Target, a YCII-related domain-containing protein from Kitasatospora (possibly one domain of it): MYLVHMVLVAASTREMPDRLGELISSAARPEDRLEHLSVHLSAPGRLVVGAYLLAERLEEAERRAVALCDRALSTVPELRGWRLVDAGVPLLAPFYEGLL

Starting antibody Fv, heavy chain (HC) and light chain (LC) variable domains: VH: EVQLQQSGPELVQPGASVKISCKTSGYTSTSNAIHWVKQSHGKSLEWIGGIDLEDGEASYKQSFKDKATLTVDKSSSTAYMELNSLTSEDSAVYYCATSLFDYWGQGTLVTVSA VL: DILLTQSPAILSVSPGERVSFSCRASQSIRFRLHWFQQRINGSPRLLIEYASLSVSGIPSRFSGSGSGTDFTLTINSVESEDIADYYCQQSARLPLTFGSGTKLEIK

Backbone model:
């Protein structure tokens, strides 16, 4: 299982949509193997989304997380005005070495 | 299922304008935006621009900024592309597609006769 | 603008052979590279997204690989229905761009 952080930005006046984790999860497909999703506002107009995915390799998990985020941004009306600006494994990657 | 139904083929004179429609329907994977793509002679695919279906905001490739105008009728879920001042170089098949290009219209052939 | 260079322009193979299509980007697009199939008189059809992710409804003989600037689409055992043009497309930067395509012919 891999954790992929995604950073979304919008105008600093944009509020975080209600139930954002559920909205992003609604764009998930079975092949994404999404296990859990966390969302927090890190600054005005800046969100961090943590996606927990089952994958064979880190590269696959990262691509699946980006694909999930792009689908949510493309299909969920509440996410209009938000853009994905960064995606990757957090600096705490050593926690996953025992699982690989 | 998402479907994109385009208007039929157009045979037009040089200097005229043509307006192509793309009606979206379907349930899941509803797109927030529609892209338009030109295909000349069945070989080259070229992105023209895209339009947000909610607020009608459009973005264009620079080379099409004076050629194409994208609009939307929100009530009918129909996107439109108007091509002006047609020349033989505008003869092509034109496609609409969803934001992630996972669904495409059937294409509209535009032929500009001499 | 990001230029996508596809090679070769034409591939001619026998049924059952393995074939690979090349796409090179003029600058890094990481993995934001997608592959499309277009049969004669048809619309483009998404085959592979994000360089290597399978798409629902696409036969498993299609696979993709690469990151950065060099990308490959592979058909591990070509079938007659695979006669088509193949395009790569990038979604890393506007304007969105497509490669010039590779035509697959089957003898």
């Amino acid at each position: 299982m891999y954790l992929v952080h995604m950073v979304l930005v919008a105008a600093s006046t944009r509020e975080m949509p209600d139930r954002l984790g559920e909205l992003i999860s609604s764009a998930a497909r079975p092949e994404d193997r999404l296990e859990h999703l966390s969302v927090h506002l890190s600054a005005p107009g800046r969100l961090v989304v943590g996606a927990y995915l089952l994958a064979e390799r880190l590269e696959e998990a990262e691509r699946r997380a980006v694909a999930l985020c792009d689908r949510a941004l493309s299909t969920v009306p509440e996410l209009r005005g938000w853009r994905l600006v960064d995606a990757g494994v957090p600096l705490l990657a050593p926690f996953y070495e025992g699982l690989l | 299922e998402v479907q994109l139904q385009q208007s039929g083929p157009e045979l037009v004179q040089p200097g005229a304008s043509v307006k192509i429609s793309c009606k979206t329907s379907g349930y899941t994977s509803t797109s927030n935006a529609i892209h338009w793509v030109k295909q000349s002679h069945g070989k080259s695919l070229e992105w023209i621009g895209g339009i947000d279906l909610e607020d009608g905001e459009a973005s264009y490739k620079q080379s099409f900024k004076d050629k194409a105008t994208l609009t939307v009728d929100k009530s009918s879920s129909t996107a439109y592309m108007e091509l002006n001042s047609l020349t033989s170089e505008d003869s092509a098949v034109y496609y609409c597609a969803t934001s992630l290009f996972d669904y495409w219209g059937q294409g509209t052939l535009v032929t500009v006769s001499a | 603008d990001i230029l996508l260079t596809q090679s070769p322009a034409i591939l001619s193979v026998s049924p059952g052979e393995r074939v690979s299509f090349s796409c090179r980007a003029s600058q890094s697009i990481r993995f934001r590279l997608h592959w499309f199939q277009q049969r004669i008189n048809g619309s483009p059809r998404l085959l592979i997204e994000y360089a290597s992710l399978s798409v629902s409804g696409i036969p498993s003989r299609f696979s993709g690989s690469g990151s950065g600037t060099d990308f490959t689409l592979t058909i591990n055992s070509v079938e007659s229905e695979d006669i088509a043009d193949y395009y790569c497309q990038q979604s890393a930067r506007l304007p969105l761009t497509f490669g010039s395509g590779t035509k697959l012919e089957i003898k």

The site centered on a helical stretch of the target running from Glu59 to Pro77, flanked by the loop residues Arg29 and Arg80. In the starting design, the LC covered Arg63 through Asp70, while the HC covered Asp70 through Thr75 and formed salt bridges with both flanking arginines. Antibody residues are marked HC or LC and numbered sequentially along each chain; unmarked residues belong to the target. All structures and mutational effects were computed from models of the interface, and none was measured. Each mutant was built on and compared with the template, meaning the best design up to that point.

HC Asp55Glu lengthened a CDR-H2 side chain that formed a salt bridge with Arg80. The mutation was predicted to be deleterious and was dropped. The glutamate only grazed Arg80, and the bridge between HC Asp102 and Arg29 also disappeared. Since the charge was conserved, the extra methylene probably misplaced the carboxylate.

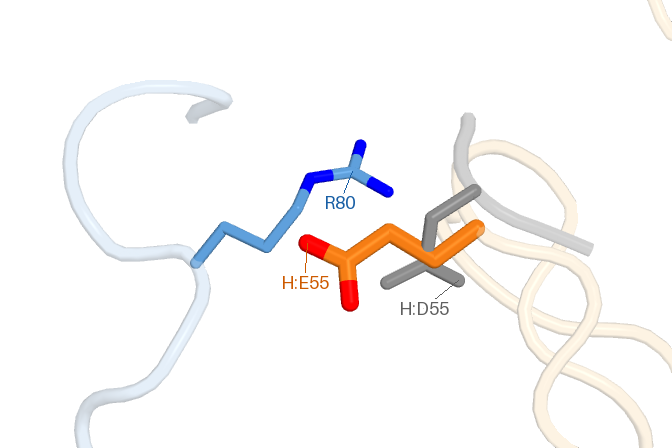
HC Asp55Glu beside Arg80, with the old side chain in gray, the new one in orange and the target in blue. Throughout, dashed lines are the polar contacts of just the one model drawn; the discussion ignores those that don't recur across predictions.

LC Ala92Ile enlarged a CDR-L3 residue that had no stable contact with the target. This was predicted to be beneficial, and the mutant became the template. The isoleucine made no lasting contact either, so any influence was presumably indirect, perhaps through the conformation of the loop.

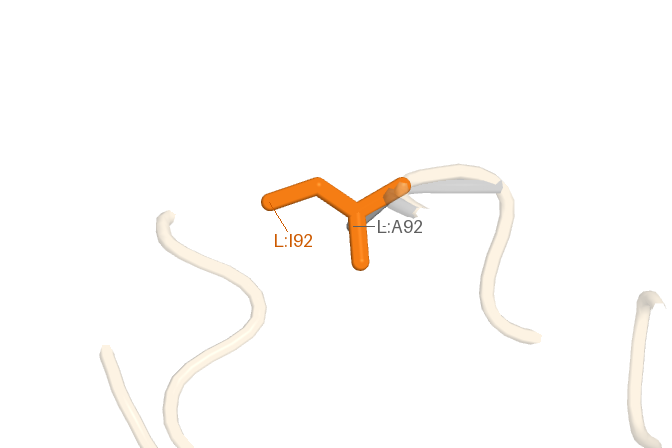
LC Ala92Ile, with no target residue close enough to show.

In CDR-L1, LC Arg32Lys replaced the salt-bridge partner of Asp70. It was expected to hurt, and the arginine was retained. The pose shifted, leaving the lysine in only marginal contact with Val66 and Asp70. Positive charge alone seemed insufficient, as lysine lacks the reach and broad hydrogen-bonding face of a guanidinium group.

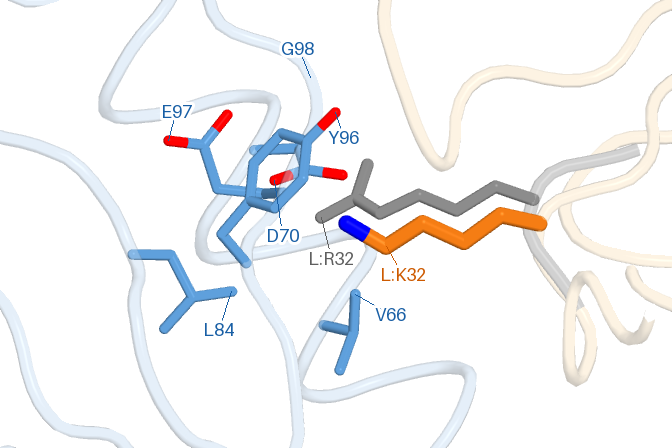
LC Arg32Lys with nearby target residues, including Val66 and Asp70.

The next mutant combined HC Ser99Tyr and HC Leu100Met in CDR-H3, where the serine brushed Ser74 and the leucine packed against Asp70 and Arg71. The pair was predicted to be strongly deleterious and was discarded. The tyrosine rested on Ser74 and the methionine kept the leucine's partners, but LC Tyr50 no longer packed against Asp70. Added bulk may have disturbed the fit where the two chains met the helix, although neither mutation was tested alone.

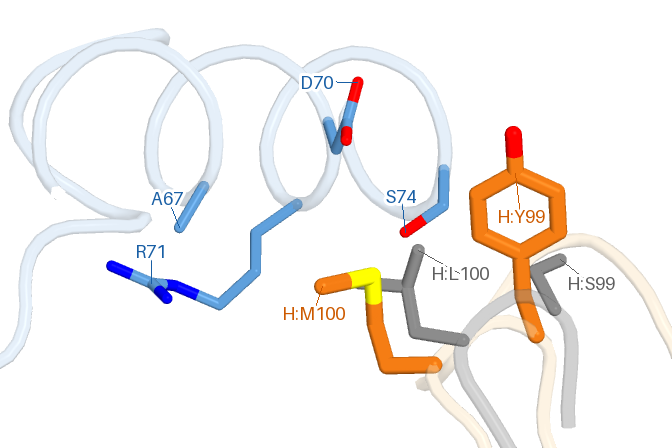
HC Ser99Tyr and HC Leu100Met with Ala67, Asp70, Arg71 and Ser74.

LC Phe31Trp enlarged the CDR-L1 ring that lay against Arg63 and Val66. A large deleterious effect was predicted, so the template stood. Tryptophan touched the same residues, but the pose moved and the backbone of LC Gly66, in the framework, lost its hydrogen bond to Arg63. The indole was probably too large to fit without displacing neighboring contacts.

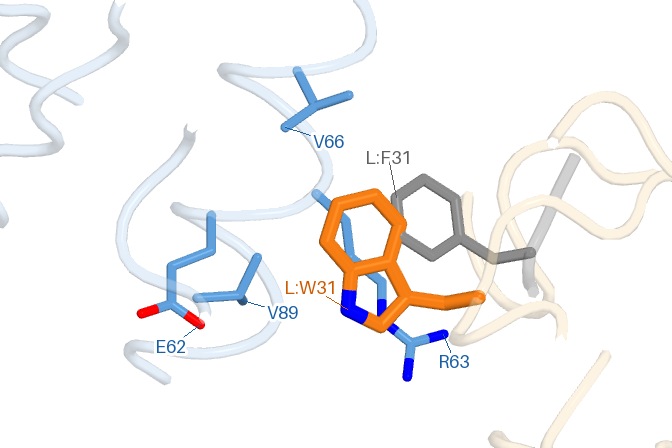
LC Phe31Trp with Glu62, Arg63, Val66 and Val89.

LC Val55Ala trimmed a CDR-L2 residue that did not steadily touch the target. The change was expected to help and was carried forward. The alanine likewise stayed off the target, while the pose shifted and HC Asn32 stopped packing against Thr75. These contacts did not account for the gain.

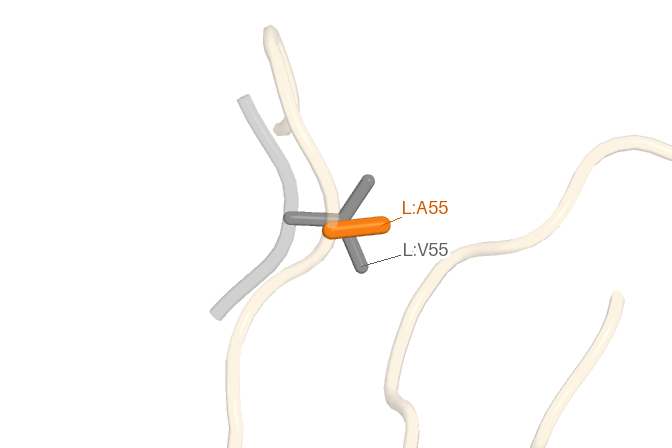
LC Val55Ala, with no target residue near enough to be drawn.

HC Asn32Leu and HC Ile34Met were introduced together in CDR-H1. The asparagine packed against Ser74 and hydrogen-bonded to the backbone of Leu73 and Ser74, whereas the isoleucine had no persistent contact. Predicted to be beneficial, this mutant became the new template. In a shifted pose, the leucine gave up the side-chain hydrogen bonds, kept a backbone-to-backbone bond with Ser74, and packed against Ser74, Thr75 and Pro77. A nonpolar side chain plausibly suited the threonine methyl and proline ring, but the methionine, though it stayed off the target, may also have contributed.

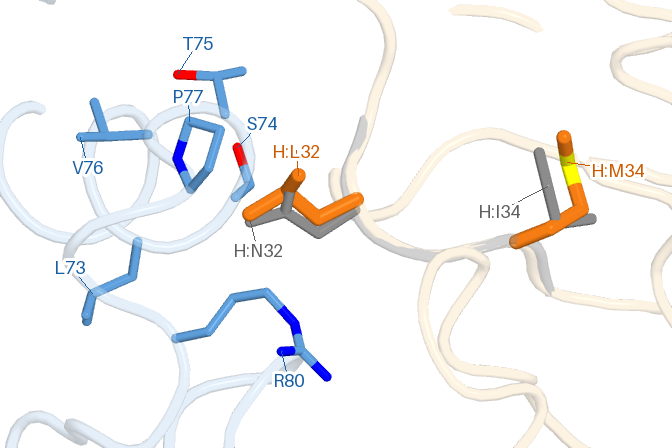
HC Asn32Leu and HC Ile34Met near Leu73, Ser74, Thr75 and Pro77, with the old binder overlaid on the new pose.

LC Leu53Phe placed an aromatic ring in CDR-L2, where leucine packed against Arg63 and Arg64. It was expected to hurt substantially and was not kept. The ring contacted both arginines, but the pose changed and HC Leu100 lost its packing against Asp70. Aromatic rings often stack well on arginine, yet here the larger, more rigid group may have disturbed the seating of the whole Fv.

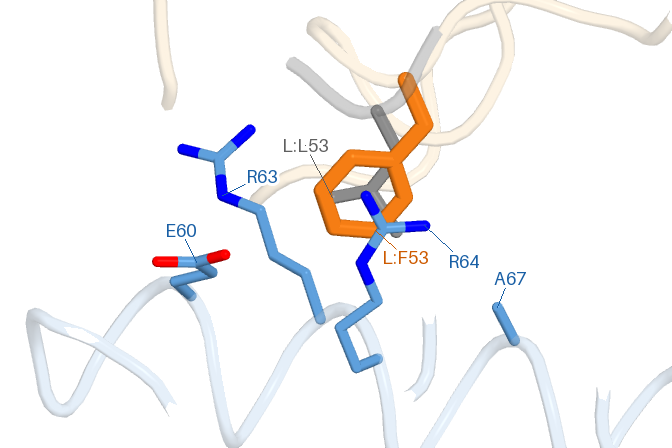
LC Leu53Phe with Glu60, Arg63, Arg64 and Ala67.

LC Phe31His and LC Arg32His together altered the ring on Arg63 and Val66 and the salt bridge to Asp70. The combination was predicted to be highly deleterious and was set aside. No reliable pose emerged, so new contacts could not be assigned. Histidine is more polar than phenylalanine and, unlike arginine, mostly uncharged at neutral pH, so either interaction could have suffered.

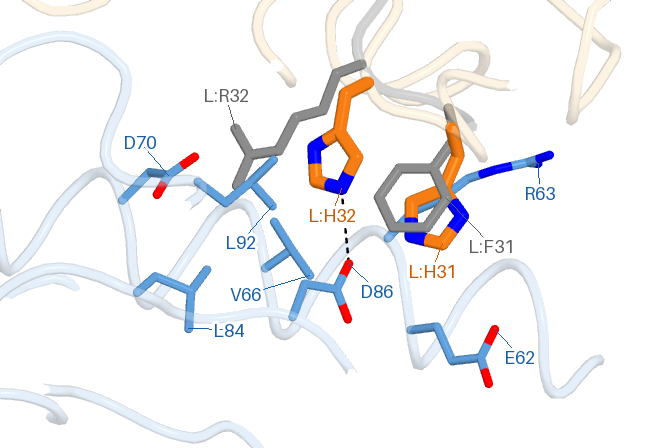
LC Phe31His and LC Arg32His with target residues including Arg63, Val66 and Asp70.

Another mutant paired HC Ser29Arg, at a position that grazed Thr75, with HC Asp52Leu, at one that formed a salt bridge with Arg80. The predicted effect was deleterious, leaving the template unchanged. The arginine hydrogen-bonded to Thr75 and the Ser26 backbone and packed against Ala27 and Thr75. However, the leucine scarcely reached Arg80, and HC Glu54 lost its packing there too. Disruption of the acidic cluster around Arg80 may have outweighed the added contacts.

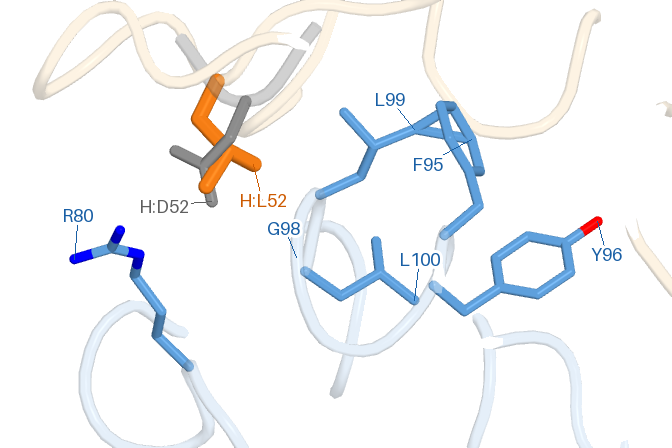
HC Asp52Leu with Arg80 and other target residues, including Phe95 and Tyr96.

HC Asp55Tyr was combined with LC Phe31Leu, replacing a salt-bridge partner of Arg80 and the ring on Arg63 and Val66. Together they were expected to hurt severely, and neither was adopted. The antibody took up a different pose, with the tyrosine against Met1 and Tyr52 and the leucine lacking any stable contact. Weakening both ends of the interface at once probably cost the original binding mode.

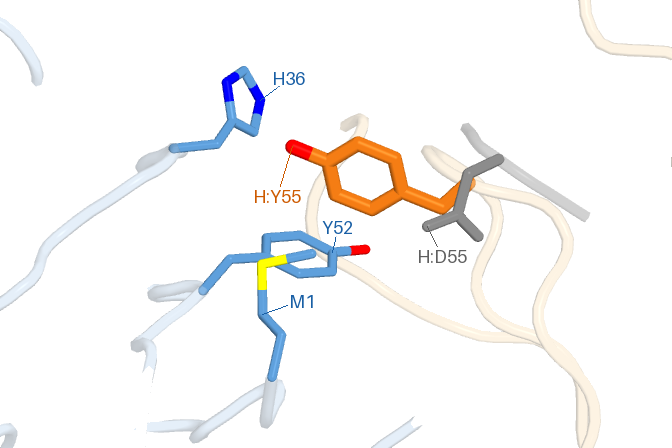
HC Asp55Tyr with Met1, His36 and Tyr52, with the old binder overlaid on the new pose.

HC Ser31Val and LC Ser91Leu made two serines hydrophobic; the first lightly touched Ser74 and the second had no consistent partner. This mutant was predicted to be deleterious and went no further. The valine made no steady contact, the new leucine packed against the target's Leu91, and HC Thr30 gained packing against Thr75. HC Leu32, however, lost its backbone hydrogen bond with Ser74, which may have been worth more than the extra packing.

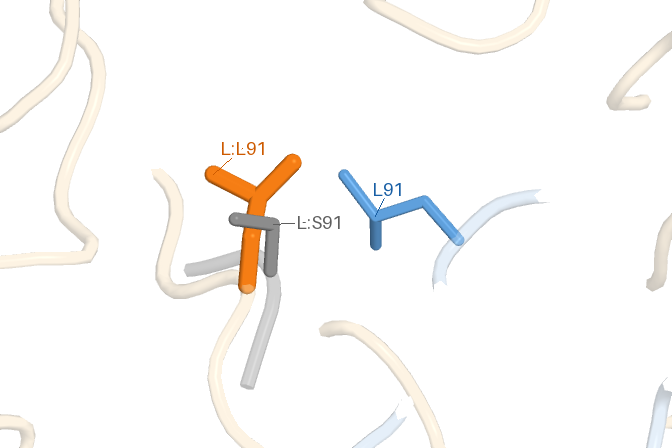
LC Ser91Leu beside the target's Leu91.

HC Thr28Gly removed a CDR-H1 side chain that had no lasting contact with the target. It was predicted to be neutral, and the template was kept. The glycine also stayed clear, although the pose moved and HC Ser29 packed against Thr75. The threonine therefore appeared to contribute little.

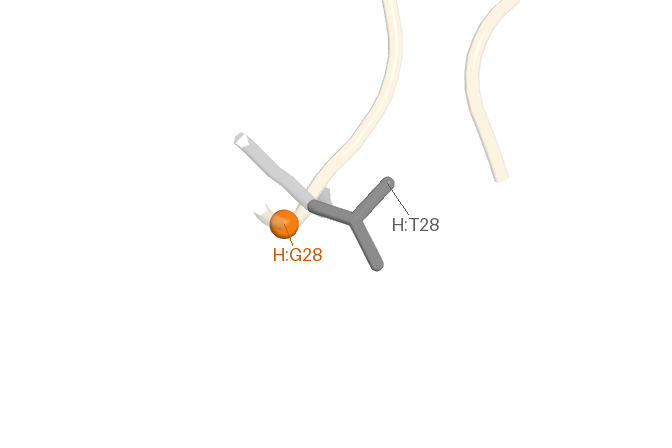
HC Thr28Gly, with no target residue close enough to show.

HC Ser99Asp changed a serine that brushed Ser74, while the accompanying LC Leu96Gly removed a CDR-L3 side chain with no stable target contact. The two were expected to hurt and were not retained. In a shifted pose, the aspartate packed against and hydrogen-bonded to Ser74, and HC Asp102 regained a salt bridge with Arg29. These added contacts did not explain the outcome; partly burying a charge or losing the leucine's support within the Fv could have been responsible.

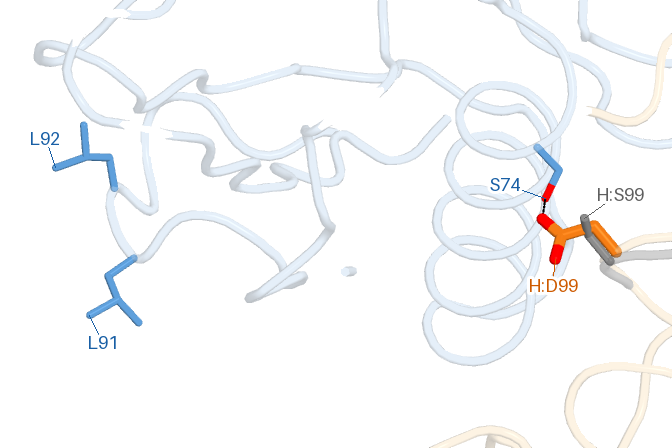
HC Ser99Asp with Ser74, Leu91 and Leu92.

LC Phe31Leu was next paired with LC Leu94Met, at positions that packed against Arg63 and Val66 and against Pro94, respectively. The prediction was strongly deleterious, and both mutations were discarded. The new leucine still touched Arg63 and Val66, but the pose shifted and the methionine did not hold on to Pro94. Loss of the flat aromatic surface, of the proline contact, or of both was the likely cause.

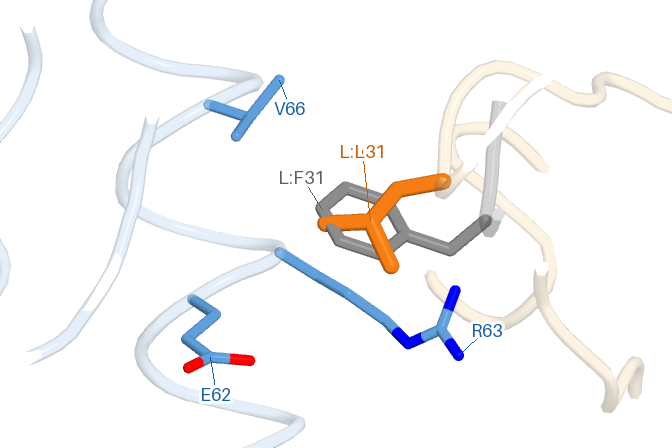
LC Phe31Leu with Glu62, Arg63 and Val66.

HC Leu32Phe enlarged the residue lying on Ser74, Thr75 and Pro77, and in the same mutant LC Phe31Arg replaced the ring on Arg63 and Val66. This was expected to hurt greatly, so the template remained. The complex could not be modeled with confidence. Repulsion between the new arginine and Arg63 was plausible, as was crowding by the new phenylalanine, but the effects could not be separated.

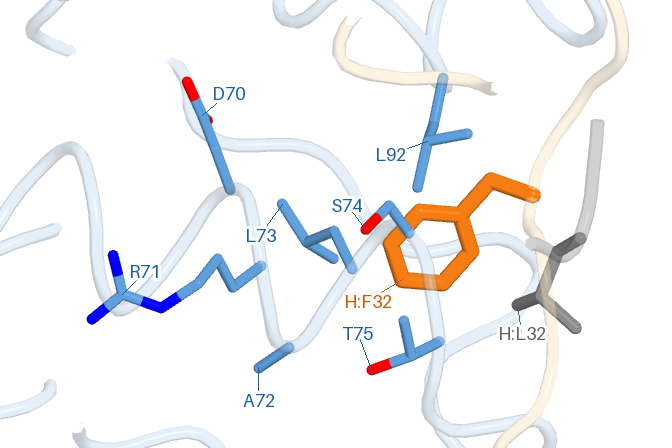
HC Leu32Phe near Leu73, Ser74 and Thr75, with the mutant overlaid on the template's pose.

HC Ser29Phe put a large hydrophobic group where serine only grazed Thr75. A deleterious effect was predicted, and the serine was kept. The pose shifted and the ring found no steady partner on the target. It may have perturbed CDR-H1 without adding any compensating packing.

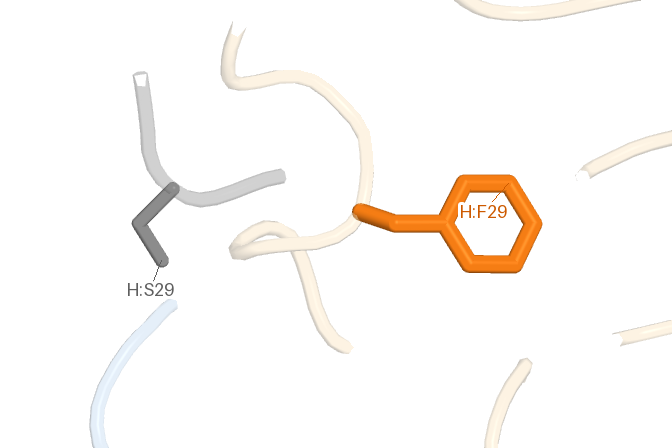
HC Ser29Phe, with the old binder overlaid on the new pose and no target residue near enough to be drawn.

LC Leu53Gly removed the side chain that packed against Arg63 and Arg64. It was predicted to be severely deleterious and was rejected. The glycine made no stable contact, the pose moved, and the LC Gly66 backbone lost its hydrogen bond to Arg63. Taken with the phenylalanine mutant, this suggested that the position needed a nonpolar side chain of intermediate size.

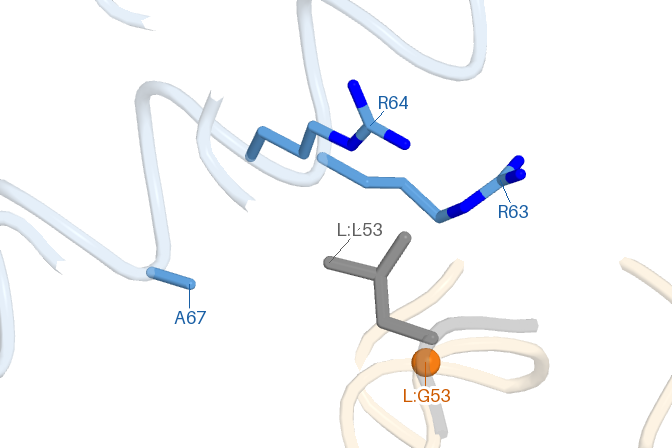
LC Leu53Gly with Arg63, Arg64 and Ala67.

The best design carried LC Ala92Ile, LC Val55Ala, HC Asn32Leu and HC Ile34Met. It was predicted to be far better than the starting antibody, and its interface was modeled with confidence.

Final Fv: VH: EVQLQQSGPELVQPGASVKISCKTSGYTSTSLAMHWVKQSHGKSLEWIGGIDLEDGEASYKQSFKDKATLTVDKSSSTAYMELNSLTSEDSAVYYCATSLFDYWGQGTLVTVSA VL: DILLTQSPAILSVSPGERVSFSCRASQSIRFRLHWFQQRINGSPRLLIEYASLSASGIPSRFSGSGSGTDFTLTINSVESEDIADYYCQQSIRLPLTFGSGTKLEIK

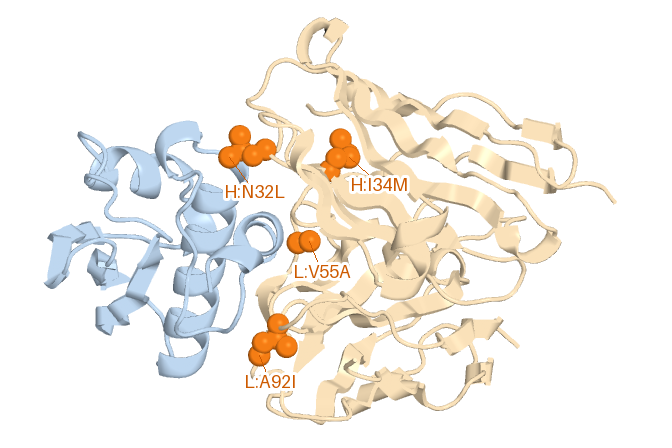
The final complex, with the target in pale blue, the binder in pale orange and the side chains that differ from the start as orange spheres.

Overall, the predictions favored closely fitted side chains along the target helix, with complementary charges. Around Arg63, Arg64 and Val66 they favored phenylalanine at LC 31 and leucine at LC 53, with hydrogen bonds to Arg63 from LC Ser52 and the LC Gly66 backbone. Asp70 was best served by arginine at LC 32, alongside LC Tyr50 and HC Leu100, and Arg80 by the short carboxylates of HC Asp52 and HC Asp55, next to HC Glu54. Leucine at HC 32, introduced with HC Met34, covered Ser74, Thr75 and Pro77 while keeping the backbone bond to Ser74. At the edges, LC Glu49 paired with Arg29 and LC Leu94 packed against Pro94.

The predictions disfavored every mutant that replaced LC Phe31 or LC Leu53, even conservative swaps in the salt bridges to Asp70 and Arg80, and new contacts gained at the expense of established ones. The changes they favored left those anchors in place, and most lay at positions with no steady contact with the target.